User: My target is the Arabidopsis thaliana mitochondrial RNA helicase DExH16 (SUV3), possibly just one domain: LVEDILKVTGDDVEVHTYERLSPLVPLKVPVSSVSSIKTGDCLVTFSRKDIYAYKKTIERAGKHLCSVVYGSLPPETRTAQATRFNDETNDFDVLVASDAIGMGLNLNISRIIFSTLQKYDGSETRDLTVSEIKQIAGRAGRFQSKFPIGEVTCLHKEDLPLLHSSLKSPSPILERAGLFPTFDLLS

My starting nanobody is: DVQLVESGGGLVQPGGSLRLSCAASGFTFSEYYVGWFRQAPGKEREFIGAISWSGYDTYYAVSEKGRFTISRDNSKNTLYLQMNSLRPEDTAVYYCAAGEYSEPLDFEYDYWGQGTLVTVSS

Predicted structure:
Amino acid sequence: LVEDILKVTGDDVEVHTYERLSPLVPLKVPVSSVSSIKTGDCLVTFSRKDIYAYKKTIERAGKHLCSVVYGSLPPETRTAQATRFNDETNDFDVLVASDAIGMGLNLNISRIIFSTLQKYDGSETRDLTVSEIKQIAGRAGRFQSKFPIGEVTCLHKEDLPLLHSSLKSPSPILERAGLFPTFDLLS
Amino acid sequence: DVQLVESGGGLVQPGGSLRLSCAASGFTFSEYYVGWFRQAPGKEREFIGAISWSGYDTYYAVSEKGRFTISRDNSKNTLYLQMNSLRPEDTAVYYCAAGEYSEPLDFEYDYWGQGTLVTVSS
């Protein structure tokens, strides 16, 4: 299974890192309720308003606190949010984030949950591409991390078929860039 | 009627401290993100910091890190801004603002106060 290759640019290391070393498991059941949110979840959405709405909803249930990450956060704030999410000693154990979660941040994500598979791209609301879905989903799980097996699902049952079919589809860009991929592939 | 009323502004020497308060009424304060902004004469309003509805999460403008502390007391419907090590460039009208789903680094807050003037001068 070769799904994600971390940016490893050392000349002597890259030859053997093409395979995804941790499995990515597409779940067959949606996360339909806040009660199903668990430690290590990252809920992905595509507007800043929705990020804070979901954070509020999850925190009101009283079991988790949420860090937030999105592209327009100041860099120090993004780093502090990521550090707090990764820190096992506090209650900030859920992340609510945009598709910018791959932009140079180290995040120990157990399960990616898509709130929607559509985004506004500046001119229209459209479905996420296969490449976008794979890039975001691939952030779950990391070899030699707290969450070595990554899971991915959606909030809504109706989105699961597109998620599953997208994860099975080949990604020519990722295959051709397999020697030197980075997490900062275009968002 | 929704009201946000700032207080605690005034004249202070460089290096001094002030504590601003924002008293909220007319809405369920504990359901809102609240933040502080300021506007110096002839400049655009700028973000200082914000705090989540529960108080567990705070956001600060990079330039204000370490000098300003935001807190809230939901039992008193009050937002606070503790400002230390004040400088002449901190002279501005300071506003509190509240937003139910607003991005804390943006001007998309639903409600705004009238402002309190802070002047830092010797």
């Amino acid at each position: 299974l070769v799904e994600d290759i971390l940016k490893v640019t050392g000349d002597d290391v890259e030859v053997h890192t093409y395979e995804r070393l941790s499995p990515l498991v597409p779940l067959k059941v949606p996360v339909s309720s806040v009660s199903s949110i668990k430690t290590g979840d990252c809920l992905v959405t595509f507007s800043r308003k929705d990020i804070y709405a979901y954070k509020k909803t999850i925190e009101r249930a009283g079991k988790h606190l949420c860090s937030v990450v999105y592209g327009s956060l100041p860099p120090e704030t993004r780093t502090a949010q990521a550090t707090r999410f990764n820190d096992e000693t506090n209650d900030f154990d859920v992340l609510v984030a945009s598709d910018a979660i791959g932009m140079g941040l180290n995040l120990n994500i157990s399960r990616i949950i898509f709130s929607t598979l559509q985004k506004y791209d500046g001119s229209e609301t459209r479905d996420l591409t296969v490449s976008e879905i794979k890039q975001i989903a691939g952030r779950a799980g990391r070899f030699q991390s707290k969450f070595p097996i990554g899971e991915v699902t959606c909030l809504h049952k109706e989105d699961l078929p597109l998620l599953h079919s997208s994860l099975k589809s080949p990604s020519p860009i990722l295959e051709r860039a397999g020697l030197f991929p980075t997490f900062d592939l275009l968002s | 009627d929704v009201q946000l009323v700032e207080s605690g502004g005034g004249l202070v020497q460089p290096g001094g401290s002030l504590r601003l308060s924002c008293a909220a009424s007319g809405f369920t304060f504990s359901e809102y993100y609240v933040g502080w902004f300021r506007q110096a004469p002839g400049k655009e309003r700028e973000f200082i910091g914000a705090i989540s509805w529960s108080g567990y999460d705070t956001y600060y403008a990079v330039s204000e890190k370490g000098r300003f502390t935001i807190s809230r007391d939901n039992s008193k419907n009050t937002l606070y801004l503790q400002m230390n090590s004040l400088r002449p460039e901190d002279t501005a009208v300071y506003y509190c603002a509240a937003g139910e789903y607003s991005e804390p680094l943006d001007f998309e807050y639903d409600y705004w106060g009238q402002g309190t003037l802070v002047t830092v001068s010797s």

How does it sit on the target?

Reply: It has no reliably predicted placement. All structures and binding effects here are computed, with no binder made or tested. Numbering runs sequentially along each chain, not by an antibody scheme.

User: Does the variant with p.Glu31Gln, p.Tyr56Leu, p.Glu100Trp and p.Asp106Met hold onto the target any differently?

Reply: No, it is predicted to fare just as poorly. These mutations span all three binding loops, the CDRs, and remove negative charge, but no dependable pose emerges. The starting design remains the parent sequence, the best so far, on which the next round builds.

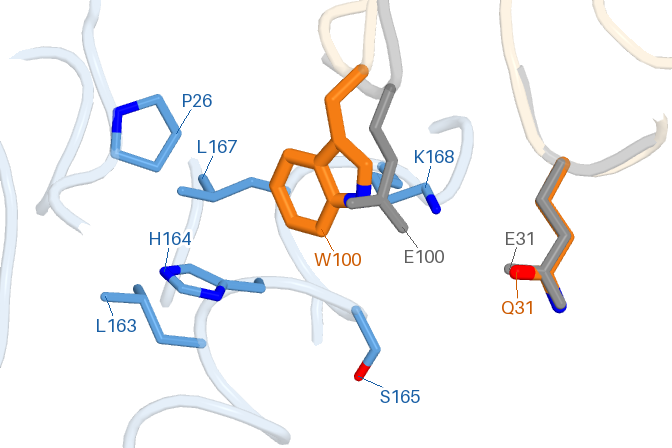
Mutations p.Glu100Trp and p.Glu31Gln (old side chains gray, new orange), with the old binder overlaid on the new pose near target Leu163, His164 and Lys168 (blue). These views use one predicted model apiece and draw its polar contacts as dashes; the text goes by what most predictions agree on, which may be fewer bonds.

User: If the binder carried p.Tyr33Leu, p.Trp53Asp, p.Tyr56Trp, p.Tyr59Met and p.Tyr101Asp, would binding get stronger?

Reply: No, predicted binding stays equally poor. Replacing these aromatic loop residues still leaves no trustworthy interface to interpret, so the mutations are dropped.

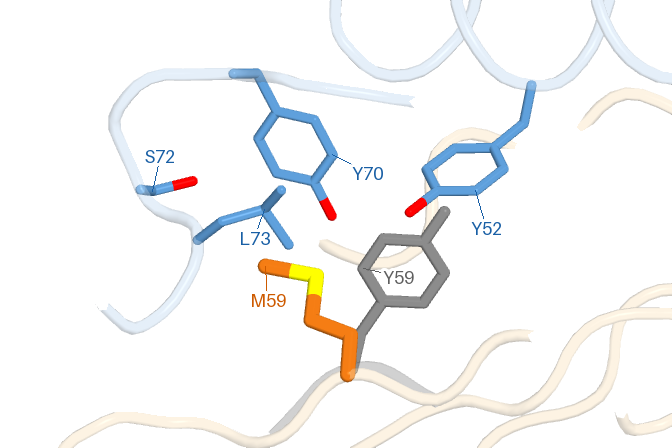
Mutation p.Tyr59Met, with the old binder overlaid on the new pose near target Tyr52, Tyr70 and Leu73.

User: Do p.Tyr33Asp, p.Tyr56His, p.Tyr59Trp, p.Glu103Asp and p.Pro104Tyr tend to improve or spoil binding?

Reply: They improve predicted binding, and a definite pose appears. Binder Asp33 in CDR1 and Asp103 in CDR3 form salt bridges with target Lys56 and Arg48, respectively. Asp103 also rests against target Tyr52, which binder Trp59 and Tyr104 graze, while His56 in CDR2 lies against target Leu65. Acidic side chains plausibly suit this basic surface, though no single mutation can take the credit. This becomes the parent sequence.

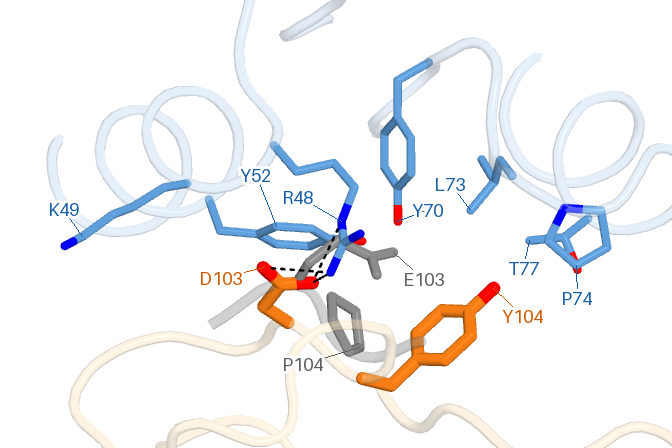
Mutations p.Glu103Asp and p.Pro104Tyr near target Arg48, Tyr52 and Pro74.

User: With p.Gly99Tyr and p.Glu100Asp, does it still hold on as well as before?

Reply: No, it is predicted to hold far less well, so neither is kept. In the parent's CDR3, Gly99 brushes target Lys56 and Glu100 makes a backbone hydrogen bond to it. The variant has no reliable pose. A ring replacing tiny, flexible glycine may distort the loop, but the shorter acid could also contribute.

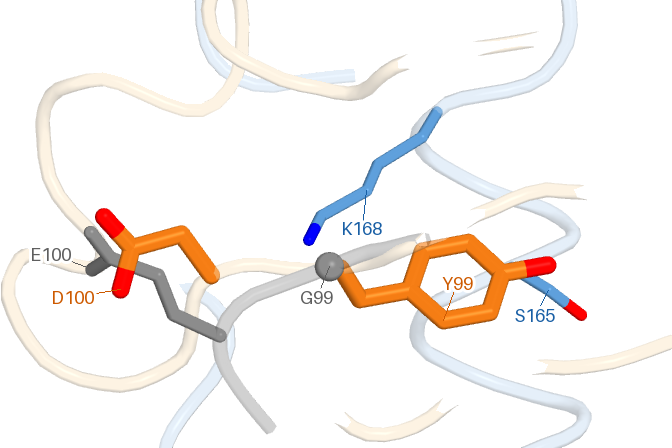
Mutations p.Gly99Tyr and p.Glu100Asp, with the old binder overlaid on the new pose near target Ser165 and Lys168.

User: Would p.Glu31Asp, p.His56Phe and p.Glu100Trp make binding stronger?

Reply: No, modelled binding stays about the same. Binder Asp31 keeps a backbone hydrogen bond to target Lys56 and trades the one to Arg60 for a salt bridge. Phe56 meets target Leu65 as histidine did, and Trp100 leans on target Lys56 while preserving its backbone bond. Binder Tyr101 and Tyr104 gain contacts, but Asp33 loses its salt bridge and Asp57 leaves target Phe92. Gains and losses may cancel, and the parent sequence stands.

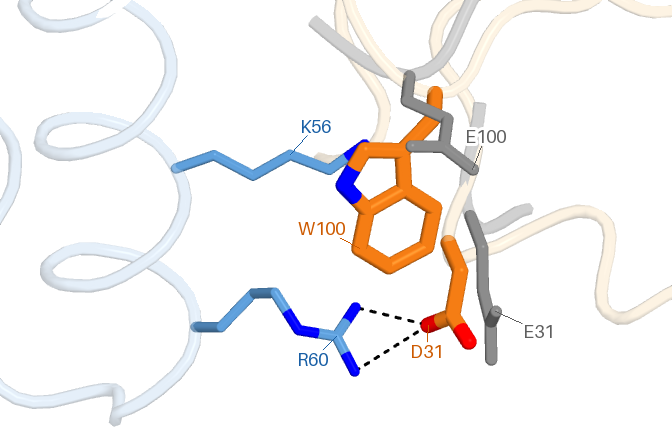
Mutations p.Glu31Asp and p.Glu100Trp beside target Lys56 and Arg60.

User: Do p.Ser30Asp, p.Gly55Arg and p.Tyr109Ser help or harm binding?

Reply: They help greatly in the prediction and are carried forward. None of these positions steadily touches the target, before or after. Elsewhere, binder Tyr104 gains a backbone hydrogen bond to target Tyr52, packing against Val68 and a hydrogen bond to Arg84, while binder Asp33 loses its salt bridge. The benefit may be indirect, through how CDR3 settles, but the contacts don't reveal which mutation is responsible.

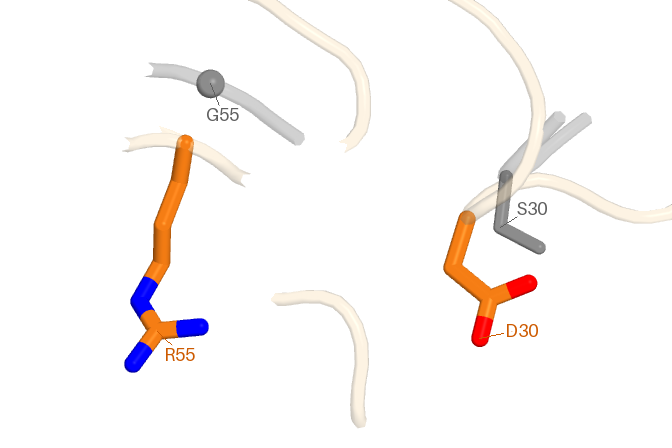
Mutations p.Ser30Asp and p.Gly55Arg, with no target residue near enough to draw.

User: Does a variant with p.Ser54Tyr, p.Arg55Gly and p.His56Arg grip as well as its parent?

Reply: No, its predicted grip is weaker. In CDR2, Tyr54 hydrogen bonds to target Lys55 and lies against Glu59, Leu65 and Phe92, where serine had no lasting contact. Binder position 56 trades packing against target Leu65 for a salt bridge with Asp91, and position 55 stays unengaged. The added contacts don't explain the decline. The parent sequence is unchanged.

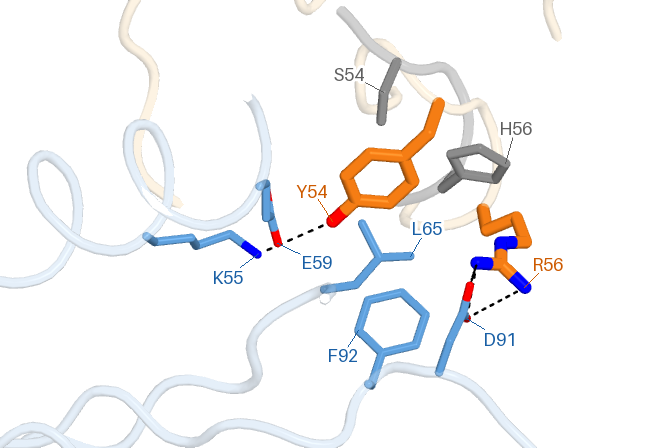
Mutations p.Ser54Tyr and p.His56Arg near target Lys55, Leu65, Asp91 and Phe92.

User: If it carried p.Ser52Thr, p.His56Arg and p.Glu108Gln, would binding strengthen?

Reply: No, computed binding is about the same, so the parent sequence stays. Binder Arg56 keeps histidine's contact with target Leu65, reaches Phe92 and pairs with Asp91. Binder positions 52 and 108 make no steady contact either way. Other contacts form elsewhere, but binder Leu105 leaves target Leu73, perhaps offsetting the gains.

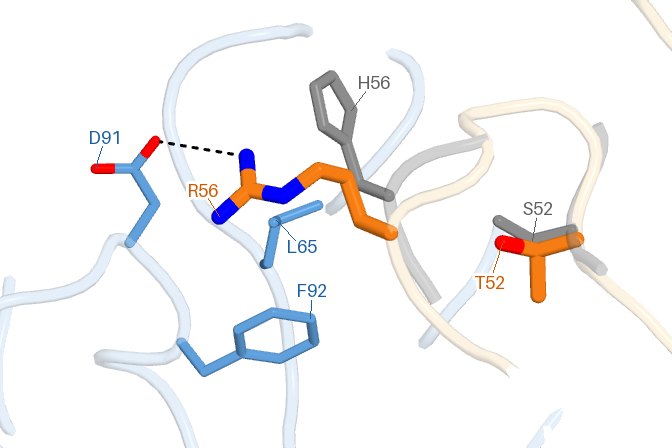
Mutations p.His56Arg and p.Ser52Thr with target Leu65, Asp91 and Phe92.

User: Does p.Asp106Glu alone tend to improve or spoil binding?

Reply: It spoils predicted binding badly and is discarded. Asp106 in CDR3 only skims target Arg48, yet with glutamate the binder has no dependable placement. The charge is unchanged, so the extra length probably disturbs the loop's shape or fit.

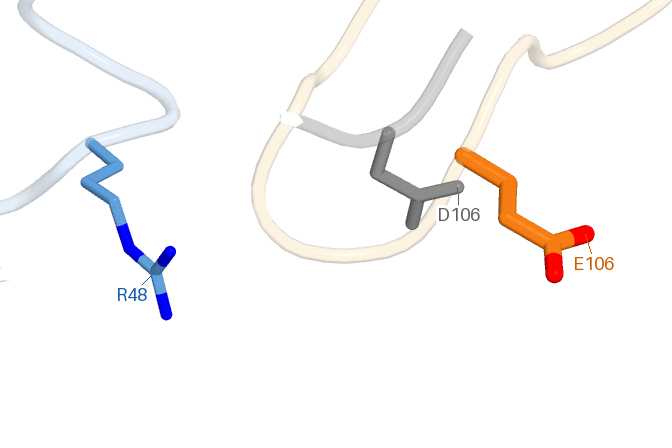
Mutation p.Asp106Glu beside target Arg48.

User: Does the binder hold on as well with p.Ser52Tyr and p.His56Arg?

Reply: No, it is expected to hold far less well, and the pair is dropped. In the parent, Ser52 has no steady contact and His56 rests on target Leu65. After mutation, the whole pose is uncertain. Since an earlier round tolerates Arg56, the bulky tyrosine is the likelier cause.

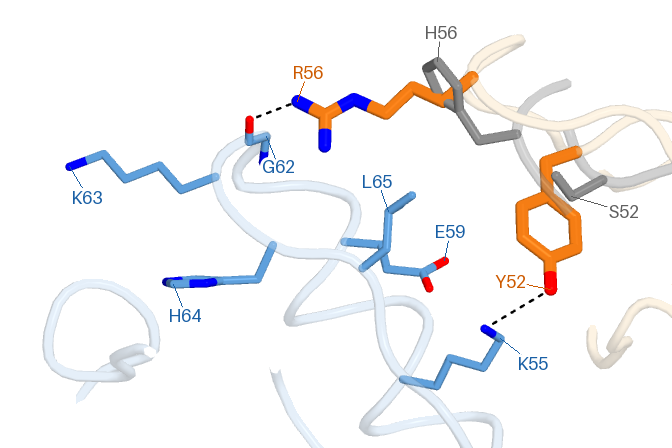
Mutations p.His56Arg and p.Ser52Tyr near target Lys55, Glu59 and Leu65.

User: Would binding get stronger with p.Ser52Thr, p.Ser54His and p.His56Arg?

Reply: Yes, it is predicted to strengthen, making this the parent sequence. Unlike serine, binder His54 hydrogen bonds to target Glu59 and nestles against Glu59 and Leu65. Arg56 again spans target Leu65, Phe92 and Asp91, a greasy patch with an acid that suits a long side chain with a positive tip. Thr52 stays unengaged. His54 looks important, although the earlier Thr52 and Arg56 variant also differs at position 108.

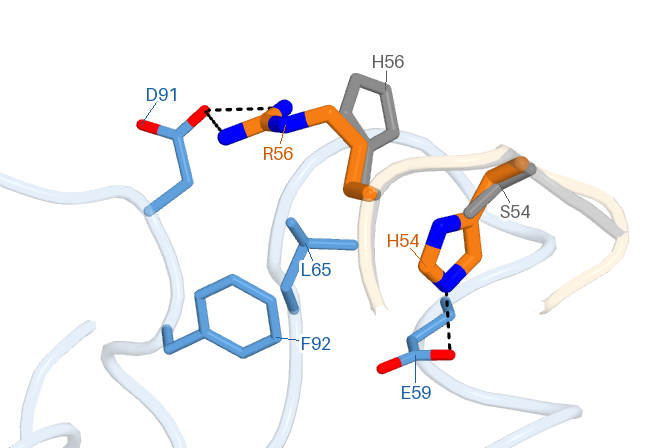
Mutations p.His56Arg and p.Ser54His with target Glu59, Leu65, Asp91 and Phe92.

User: Do p.Thr52Glu, p.Arg55Gly and p.Glu108Gln improve binding or spoil it?

Reply: They seem to do neither in the prediction, and are not kept. Binder Glu52 gains a salt bridge with target Lys55 but sits near the like-charged Glu59, so attraction and repulsion may balance. Binder positions 55 and 108 still lack steady contacts, and Tyr104 loses its packing against target Tyr52.

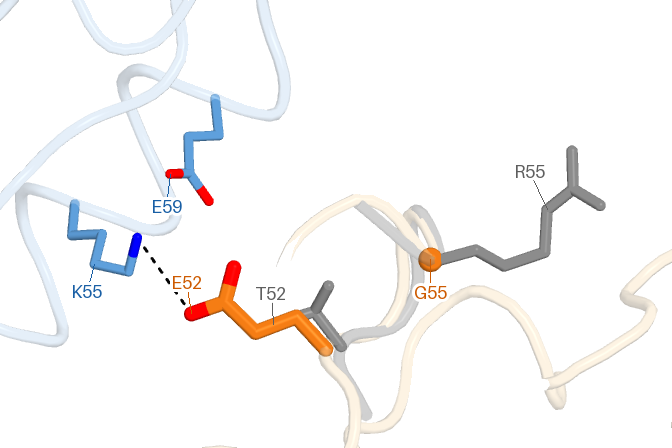
Mutations p.Thr52Glu and p.Arg55Gly with target Lys55 and Glu59.

User: Does the p.Thr52Tyr variant still hold on as well?

Reply: No, its modelled hold is far weaker, so threonine stays. Thr52 has no steady target contact, yet tyrosine alone leaves the pose unresolved. Both rounds with tyrosine here suggest too little room for a large ring.

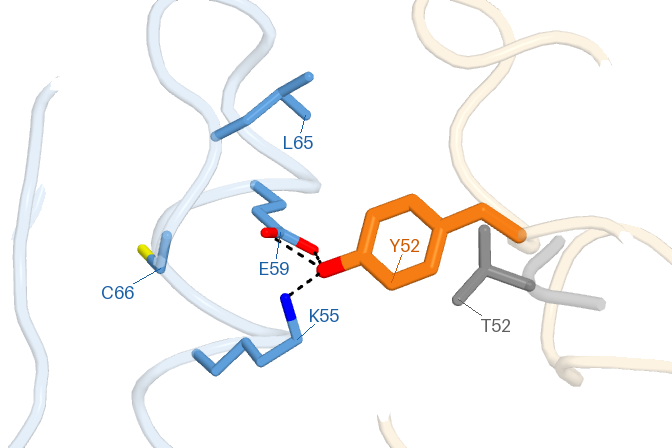
Mutation p.Thr52Tyr near target Lys55, Glu59, Leu65 and Cys66.

User: If the binder carried p.Thr52Gln and p.Arg55Gly, would it bind more strongly?

Reply: No, predicted binding weakens slightly, and the parent sequence stands. Binder Gln52 adds a hydrogen bond to target Lys55, while position 55 remains unengaged. These contacts don't account for the small loss.

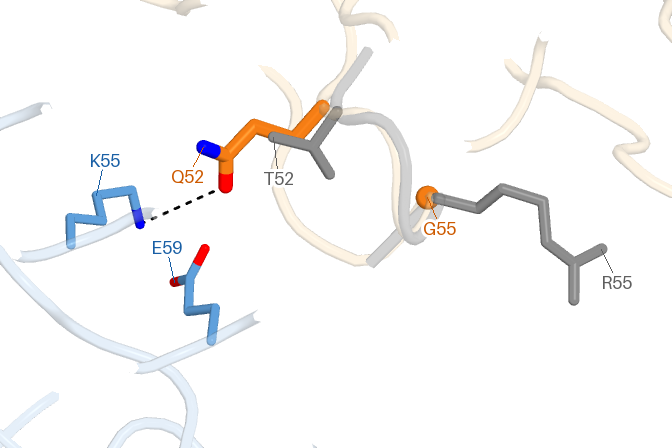
Mutations p.Thr52Gln and p.Arg55Gly near target Lys55 and Glu59.

User: Which design is best overall?

Reply: The one combining the third, sixth and eleventh rounds. It has a confidently modelled interface and is predicted to bind far better than the start: DVQLVESGGGLVQPGGSLRLSCAASGFTFDEYDVGWFRQAPGKEREFIGAITWHRRDTWYAVSEKGRFTISRDNSKNTLYLQMNSLRPEDTAVYYCAAGEYSDYLDFESDYWGQGTLVTVSS

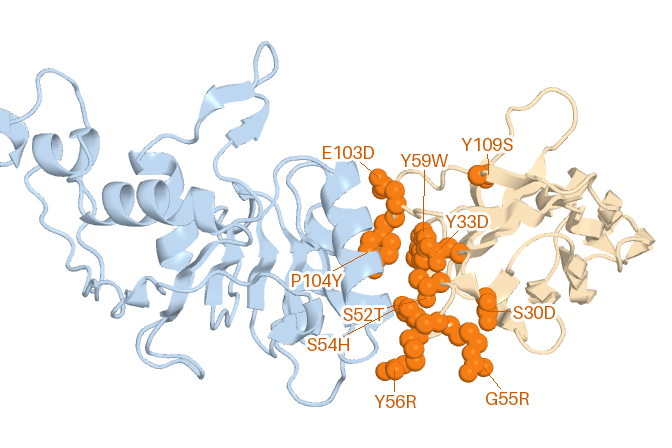
The whole final complex, with the target pale blue, the binder pale orange and side chains that differ from the start as orange spheres.

User: What does this target want from a binder?

Reply: The predictions favor acids facing its basic residues, with rings and greasy side chains alongside. In CDR3, Asp103 pairs with target Arg48, Tyr101 lies against target Ala53 and Lys56, and Tyr104 engages target Tyr52, Val68, Gln81 and Arg84. Leu105 covers the target loop from Tyr70 to Pro74. Binder positions 31 and 100 make backbone hydrogen bonds and tolerate some substitution.

In CDR2, they favor aromatic Trp53 against target Glu59 and Arg60, hydrogen-bonding His54 at target Glu59, long, basic Arg56 reaching target Asp91, and acidic Asp57 pairing with target Lys55 and Arg84. Binder Asp30, Arg55 and Ser109 are favored as a group despite lacking steady contacts.

The predictions argue against tyrosine at binder position 52, lengthening Asp106 to glutamate, and combining Tyr99 with Asp100. Even residues that hardly meet the target can have strict limits on their size.